# Nanobody variants against the KH-like domain of Der

The target was the KH-like domain of the GTPase Der from Thermoanaerobacter pseudethanolicus.

Target sequence: KRITTGLLNNVLNEAMLMFPPPADKGKPLKVYYTSQVGIKPPSFVVFVNEPELMHFSYLRFIENTLRQNFGFEGVPVVISTRKRG

Starting nanobody, numbered sequentially rather than by an antibody scheme: QVQLQESGGGLVQPGGSLRLSCAASGFTVSNYIMSWVRQAPGEGREWVSVIGSIARLFYYVDSVKGRFTIARDNVKNTLYLLMDSLKSDDTAVYYCAKGVNVGGKLQYDYWGQGTQVTVSS

The two are predicted to dock like this:
């Protein structure tokens, strides 16, 4: 299943508005956008300011949001983080 | 004019259940991010749950996961909080709040008056 980039980012942007990424005092994670890059398995790339700021728990939040809104039950979902640059 | 009216609170024994309602007027609930926020005696407000304007976006504070359910009824224009397995730590005034996106941050522009939930033997 392929999700349009517009729908994907509308859902994820609202989710992140509701539950923002953890921030520290000097360098908050910024998420710019997400693209689907594969379908077997469903694969996504999250573009950020600094990949090392992405906590595993927030990646799991993103994965759970995708499953909750787009399905993928019983299917591995692959999410990677990439610096935008 | 925007108004939010909470109801459904009360006194309940530990392990009991309550359903809170937040009736809205002056806006359509499904078009906005909506939250439940609670305030225990002598404490600050604690966010409890949030539901998004897009279907299937809902989140909970960890202490209530698996026990509380946020929902809305678009016909009645009403937000709900279904509370099961209530504990004394859940005692608080519960408020519903209407969300807005202000500069990329979630803010709340309208609040209800609150409904008291008391969990005691």
């Amino acid at each position: 299943k392929r999700i349009t980039t517009g729908l994907l980012n509308n859902v994820l942007n609202e989710a992140m508005l509701m539950f923002p990424p953890p921030a520290d005092k000097g360098k908050p994670l910024k998420v710019y956008y997400t693209s689907q890059v594969g379908i077997k398995p469903p694969s996504f790339v999250v573009f950020v300011n600094e990949p090392e700021l992405m906590h595993f728990s927030y990646l799991r939040f993103i994965e759970n949001t995708l499953r909750q809104n787009f399905g993928f039950e019983g299917v591995p979902v692959v999410i990677s983080t990439r610096k935008r640059g | 004019q925007v108004q939010l009216q909470e109801s459904g609170g009360g006194l309940v024994q530990p392990g009991g259940s309550l359903r809170l309602s937040c009736a809205a007027s002056g806006f359509t609930v499904s078009n906005y991010i909506m939250s439940w926020v609670r305030q225990a005696p002598g404490e600050g407000r604690e966010w409890v749950s949030v539901i998004g304007s897009i279907a299937r976006l809902f989140y909970y504070v960890d202490s209530v996961k698996g026990r509380f359910t946020i929902a809305r009824d678009n016909v009645k224009n009403t937000l709900y909080l279904l509370m099961d397995s209530l504990k004394s730590d859940d005692t608080a005034v519960y408020y519903c709040a209407k969300g807005v996106n202000v500069g990329g941050k979630l803010q709340y522009d309208y609040w209800g008056q609150g409904t008291q939930v008391t969990v005691s033997s």

All structures and binding effects described here were predicted by computation, not measured in a laboratory.

## Round 1: I33Y

The starting nanobody served as the first reference. Its CDR1 residue I33, which lay against target E14, L17 and M18, became tyrosine. Computed binding went down sharply, and no reliable pose emerged. The aromatic ring was probably too large to fit against this target helix.

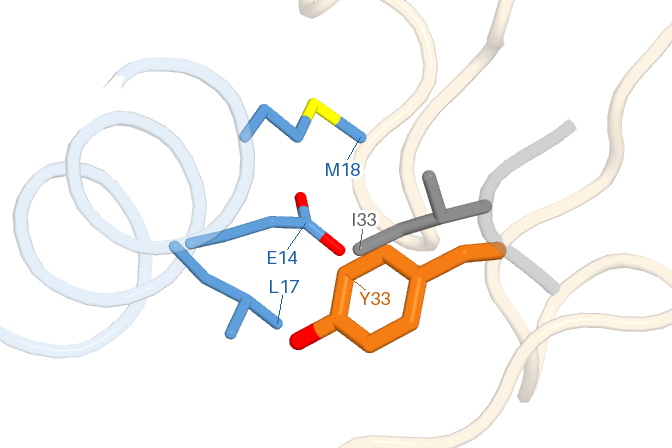
I33Y beside target E14, L17 and M18, with the old side chain gray, the new one orange and target residues blue. Here and below, any dashes link polar atoms that lie close in one sampled model; only those that persist from model to model count as bonds in the text.

## Round 2: R56S/F58Q/N101Y/L106I

In CDR2, R56 had rested against target Q68 and N69, with backbone hydrogen bonds to both, while F58 grazed Q68. In CDR3, N101 and L106 had touched target L17. Replacing all four brought computed binding down. The complex could not be modelled with confidence, leaving the responsible change unknown.

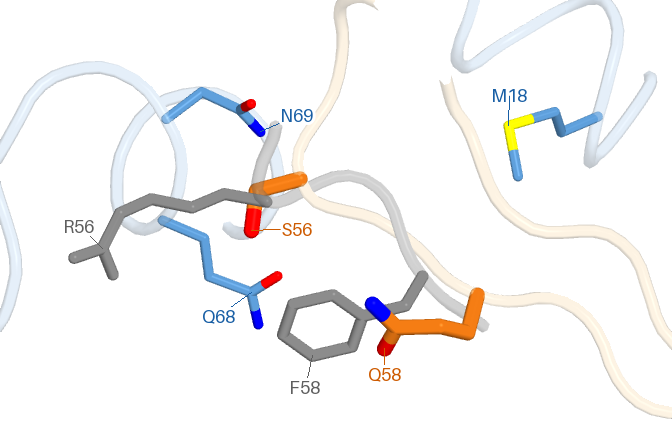
R56S and F58Q with target M18, Q68 and N69.

## Round 3: R56N

Binder R56, the partner of target Q68 and N69, was shortened to asparagine. Computed binding went up, and this variant became the reference.

N56 kept only the backbone hydrogen bond to target N69, but its neighbors shifted. Binder A55 gained a backbone hydrogen bond to target E14, binder L57 traded target E14 for F19 and F61, and binder Y59 left target M18 and F61. The shorter side chain may have let CDR2 settle more favorably.

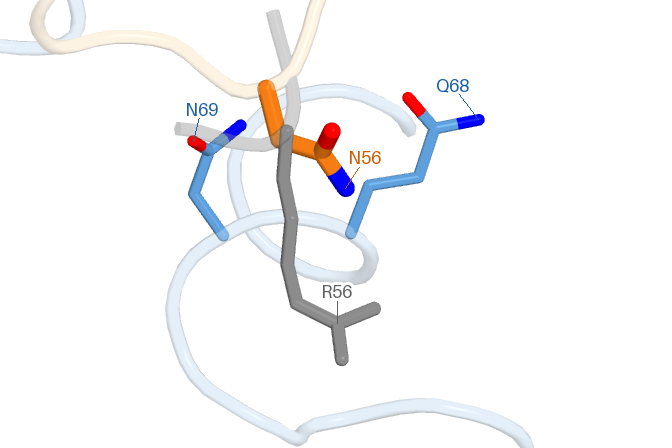
R56N with target Q68 and N69.

## Round 4: I51F/L57V

Binder I51, which only brushed target M18, became phenylalanine, and L57, nestled among target A15, M18, F19 and F61, became valine. Computed binding went down. F51 stayed marginal and V57 reached only target M18, although binder A55 picked up target V11. Valine was plausibly too short to span the hydrophobic patch, but neither change was tested alone.

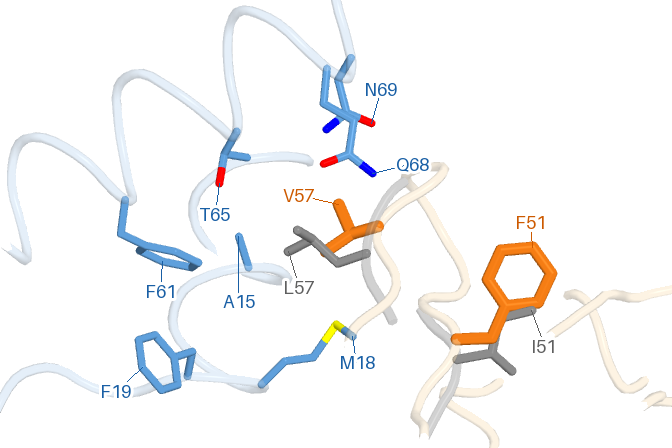
L57V and I51F with target A15, M18, F19, F61 and nearby residues.

## Round 5: G52L

Leucine replaced binder G52, which had made faint contact with target E14 and M18. Computed binding fell steeply. L52 pressed on target E14, while binder I33 lost target L17 and M18, and binder L57 exchanged target A15 for T65 and Q68. Binder W47 now reached target M18. The added bulk seems to have levered the interface out of position.

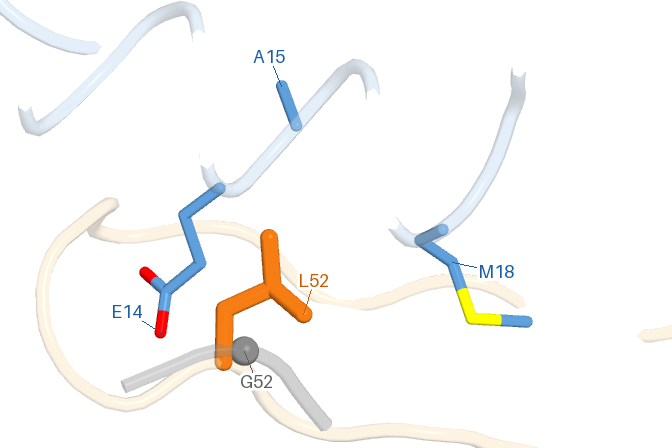
G52L with target E14, A15 and M18.

## Round 6: I33L/S53L/L57D/G104K

These changes spanned all three CDRs. Binder I33 had covered target E14, L17 and M18, S53 had hydrogen-bonded to target E14, L57 had filled the hydrophobic patch, and G104 had skimmed target L17. Computed binding went far down, with no dependable pose. Losing the serine hydroxyl and putting a charge in a nonpolar site were both plausible, inseparable causes.

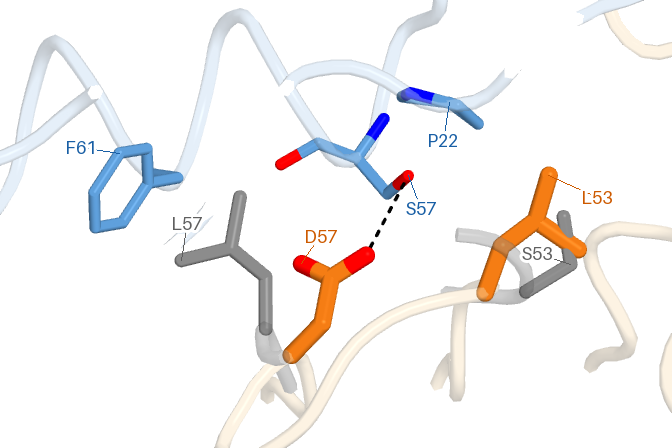
L57D and S53L, with the old binder laid onto the new pose, near target P22, S57 and F61.

## Round 7: S53R

Binder S53, hydrogen-bonded to target E14 through both backbone and side chain, became arginine. This sent computed binding down.

R53 kept the backbone bond and formed a salt bridge with target E14, but binder I54 and A55 lost their backbone bonds to it. Binder L57 moved from target F19 toward V11 and E14, and binder N56 gained a backbone bond to target Q68. A charge pair apparently could not replace a loop closely fitted around the carboxylate.

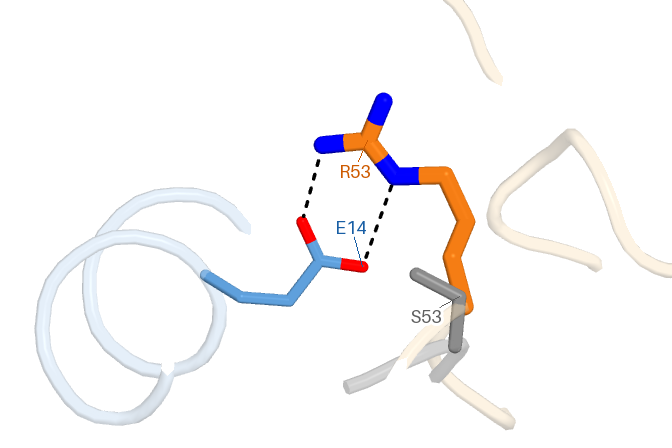
S53R with target E14.

## Round 8: I33F

Phenylalanine took the place of binder I33 against target E14, L17 and M18. Computed binding dropped sharply, and the pose was uncertain. Since tyrosine had behaved alike, the likely problem was the ring rather than the hydroxyl.

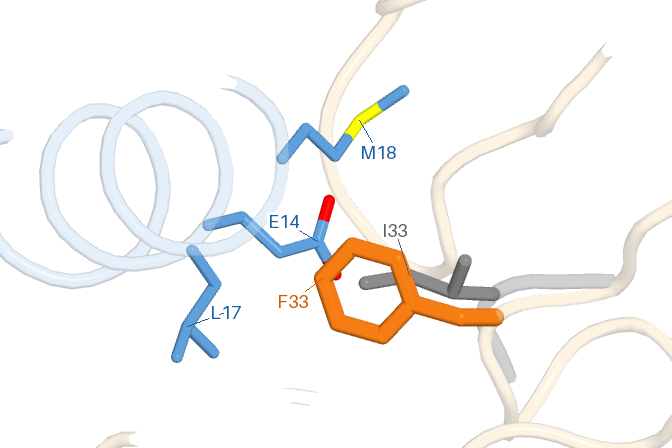
I33F with target E14, L17 and M18.

## Round 9: L57Y

Binder L57, in contact with target A15, M18, F19 and F61, became tyrosine. Computed binding went down by a wide margin. Y57 retained those partners except A15, a modest difference for so large an effect. A flat ring with a polar tip may fit this patch less snugly than branched leucine.

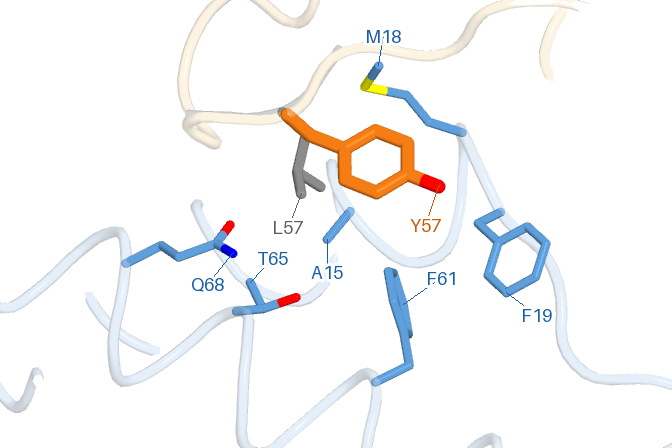
L57Y with target A15, M18, F19, F61, T65 and Q68.

## Round 10: S53Y/A55K/L57M/F58L

Before these changes, binder S53 and A55 hydrogen-bonded to target E14, L57 occupied the hydrophobic patch, and F58 grazed target M18 and F19. Computed binding went down, so the R56N variant remained the reference.

Y53 kept only its backbone bond, M57 missed target F61, and L58 made no lasting contact. K55 left target E14 for V11 and N69, while binder N56 lost its bond to N69. A looser hold on target E14 may have contributed.

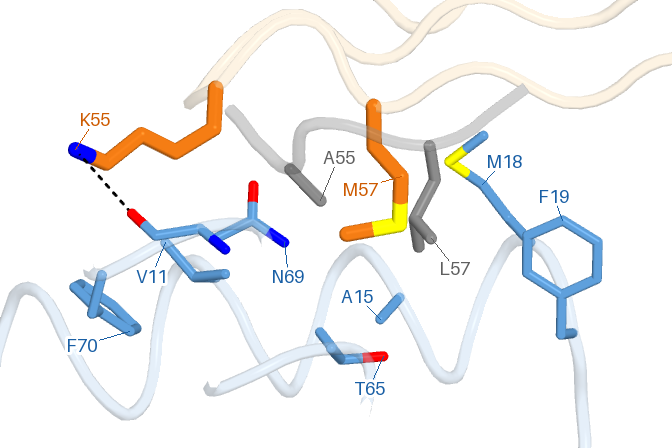
L57M and A55K with target V11, A15, M18, F19, N69 and nearby residues.

## Round 11: V50L/N56I/F58M/Y59F

Binder V50 had brushed target M18, N56 had made a backbone bond to target N69, F58 had skimmed target M18 and F19, and Y59 had leaned on F19. With all four replaced, computed binding went up, giving a new reference.

L50 now sat against target M18, and F59 contacted target M18, F19 and F61, although binder L57 lost F19. I56 kept the backbone bond and added packing against target N69, while M58 had no stable partner. Fuller nonpolar coverage of target M18 was a plausible benefit, though no single change could be credited.

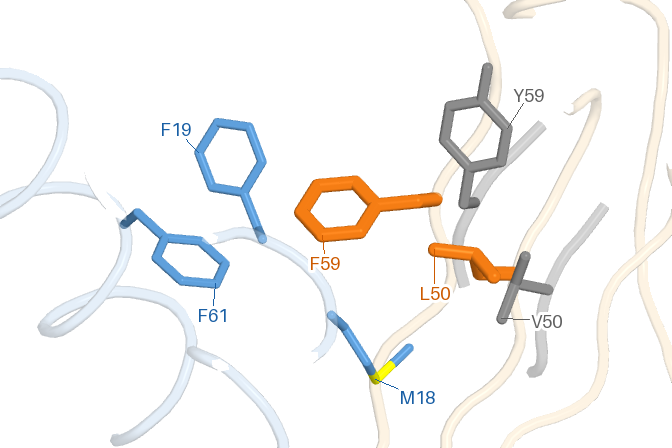
Y59F and V50L with target M18, F19 and F61.

## Round 12: A55G/L57Y/F59T/N101I

In the reference, A55 bonded to target E14, L57 and F59 shared the hydrophobic patch, and N101 touched target L17. Changing them drove computed binding far down.

The nanobody adopted a different pose. Y57 hydrogen-bonded to target E14 and touched M18, I101 met target N10, N13 and E14, and G55 and T59 made little or no contact. Weakening the hydrophobic anchor probably cost more than these new contacts returned.

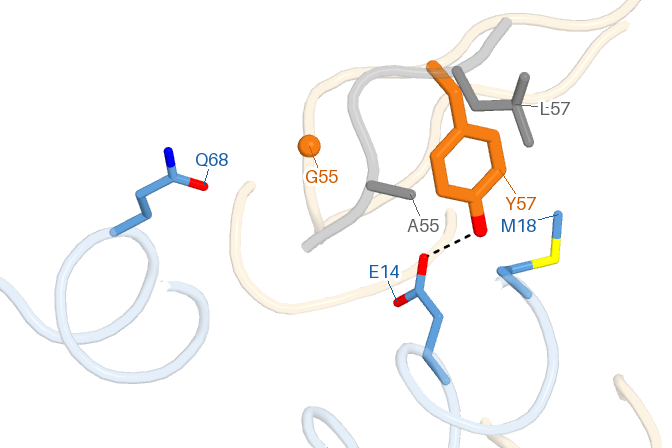
L57Y and A55G, with the old binder laid onto the new pose, near target E14, M18 and Q68.

## Round 13: L50V/F59Y

Binder L50, on target M18, and F59, on target M18, F19 and F61, returned to their starting identities. Computed binding went down. V50 still reached target M18, but Y59 touched only F19. This suggested that at least one of L50 and F59 had helped in round 11.

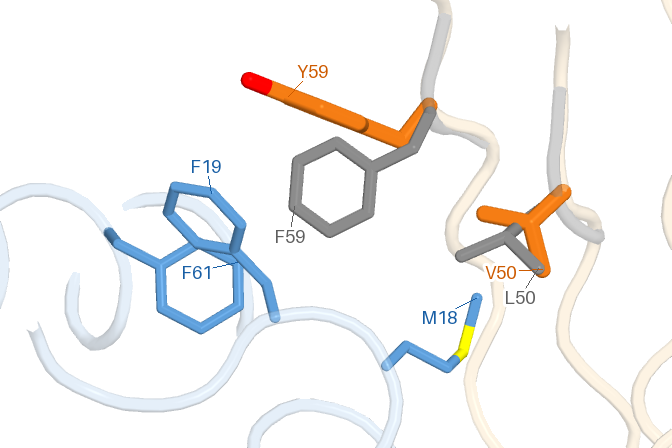
F59Y and L50V with target M18, F19 and F61.

## Round 14: L50W/G52R/A55L/I56L

Binder L50 had contacted target M18, G52 had lain close to target E14 and M18, and A55 and I56 had made backbone bonds to target E14 and N69, respectively. Their replacement took computed binding steeply down. No trustworthy pose resulted, but crowding from three enlarged side chains was a reasonable explanation.

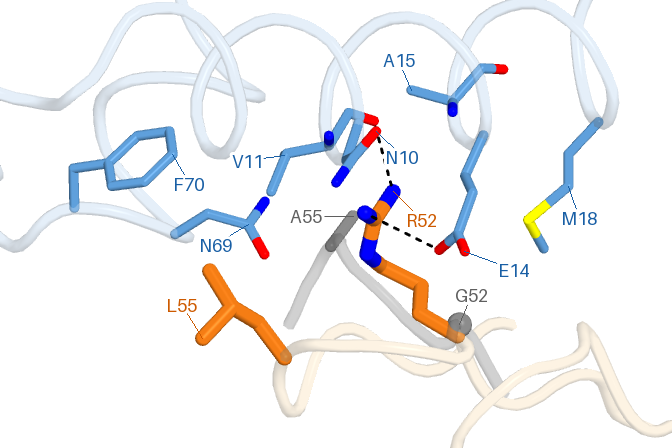
A55L and G52R, with the old binder laid onto the new pose, near target residues including E14, M18 and N69.

## Round 15: G52A/F59Y

Binder G52, in faint contact with target E14 and M18, became alanine, and F59, on target M18, F19 and F61, became tyrosine. Computed binding went up, and both changes entered the reference.

A52 fitted against target E14 and M18. Y59 touched only target F19, which binder L57 also regained, while binder A55 lost its packing on target E14 but kept the hydrogen bond. A methyl group may have filled a gap too small for leucine, although G52A was never tested alone.

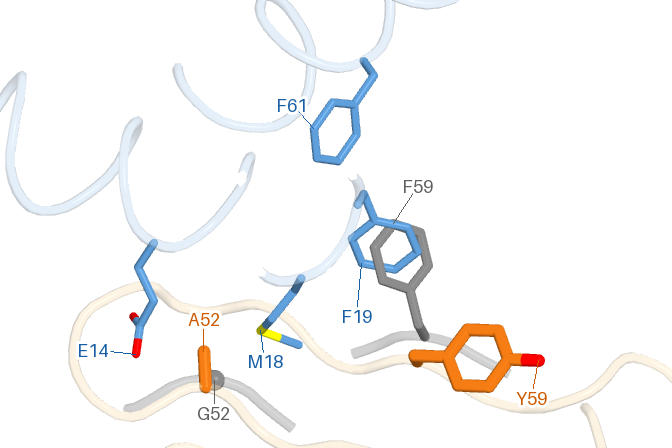
F59Y and G52A with target E14, M18, F19 and F61.

## Round 16: I54W/L57F

Aromatic residues replaced binder I54, which lay along target N10, V11 and E14, and L57 in the hydrophobic patch. Computed binding fell sharply. W54 added target L7, but F57 lost target A15 and F61. Binder I33 and I56 also slipped off target L17 and Q68, respectively. A poorly fitting ring at position 57 would agree with round 9, though tryptophan may have contributed.

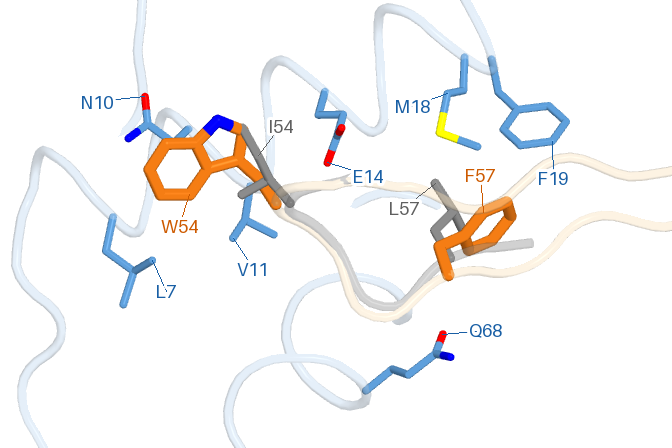
I54W and L57F with target L7, N10, V11, E14, M18, F19 and Q68.

## Round 17: L50F

Binder L50, resting on target M18, became phenylalanine. Computed binding went down, and the reference stood. Despite its size, F50 only grazed target M18, suggesting that shape mattered more than added hydrophobic surface.

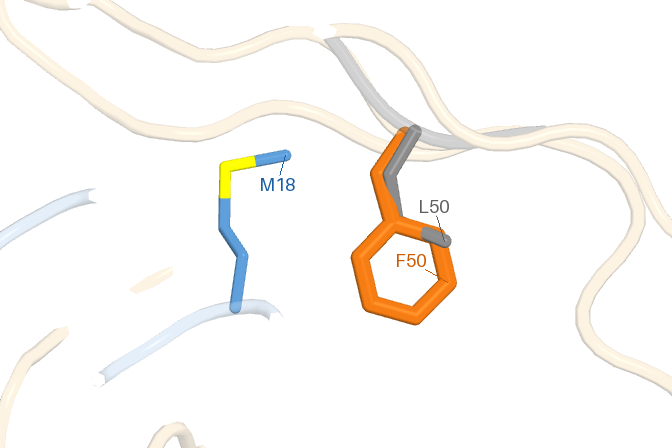
L50F with target M18.

## What this target wants from a binder

The best design came from round 15. It differed from the start by V50L/G52A/R56I/F58M, with much higher computed binding and a confidently predicted interface.

Final sequence: QVQLQESGGGLVQPGGSLRLSCAASGFTVSNYIMSWVRQAPGEGREWVSLIASIAILMYYVDSVKGRFTIARDNVKNTLYLLMDSLKSDDTAVYYCAKGVNVGGKLQYDYWGQGTQVTVSS

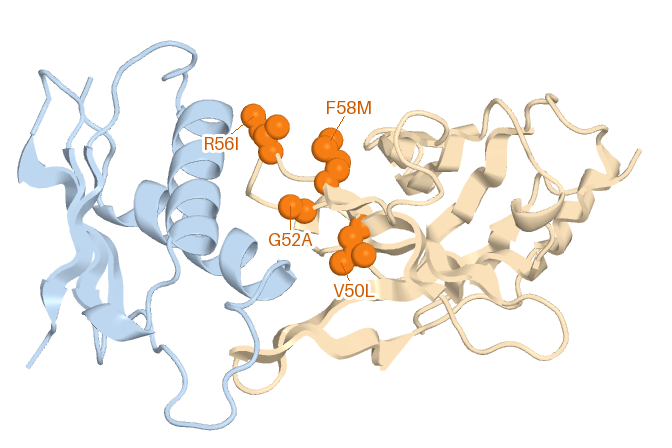
The final complex, with the target pale blue, the binder pale orange and side chains that differ from the start as orange spheres.

The predictions favored a CDR2 loop that held target E14 through the backbone of binder S53, I54 and A55 and the hydroxyl of S53. Around target M18 they favored aliphatic side chains of matched size: isoleucine at binder position 33, leucine at 50 and alanine at 52. Binder L57 covered target A15, M18, F19 and F61, and every variant that replaced it fared worse. At the edges, binder I56 met target Q68 and N69, an aromatic residue at binder position 59 covered target F19, and binder N101 and L106 lay against target L17.

The predictions disfavored aromatic rings at binder positions 33, 50 and 57, and large side chains at 52 and 53. Even a new salt bridge came with lower computed binding when backbone hydrogen bonds to target E14 were lost.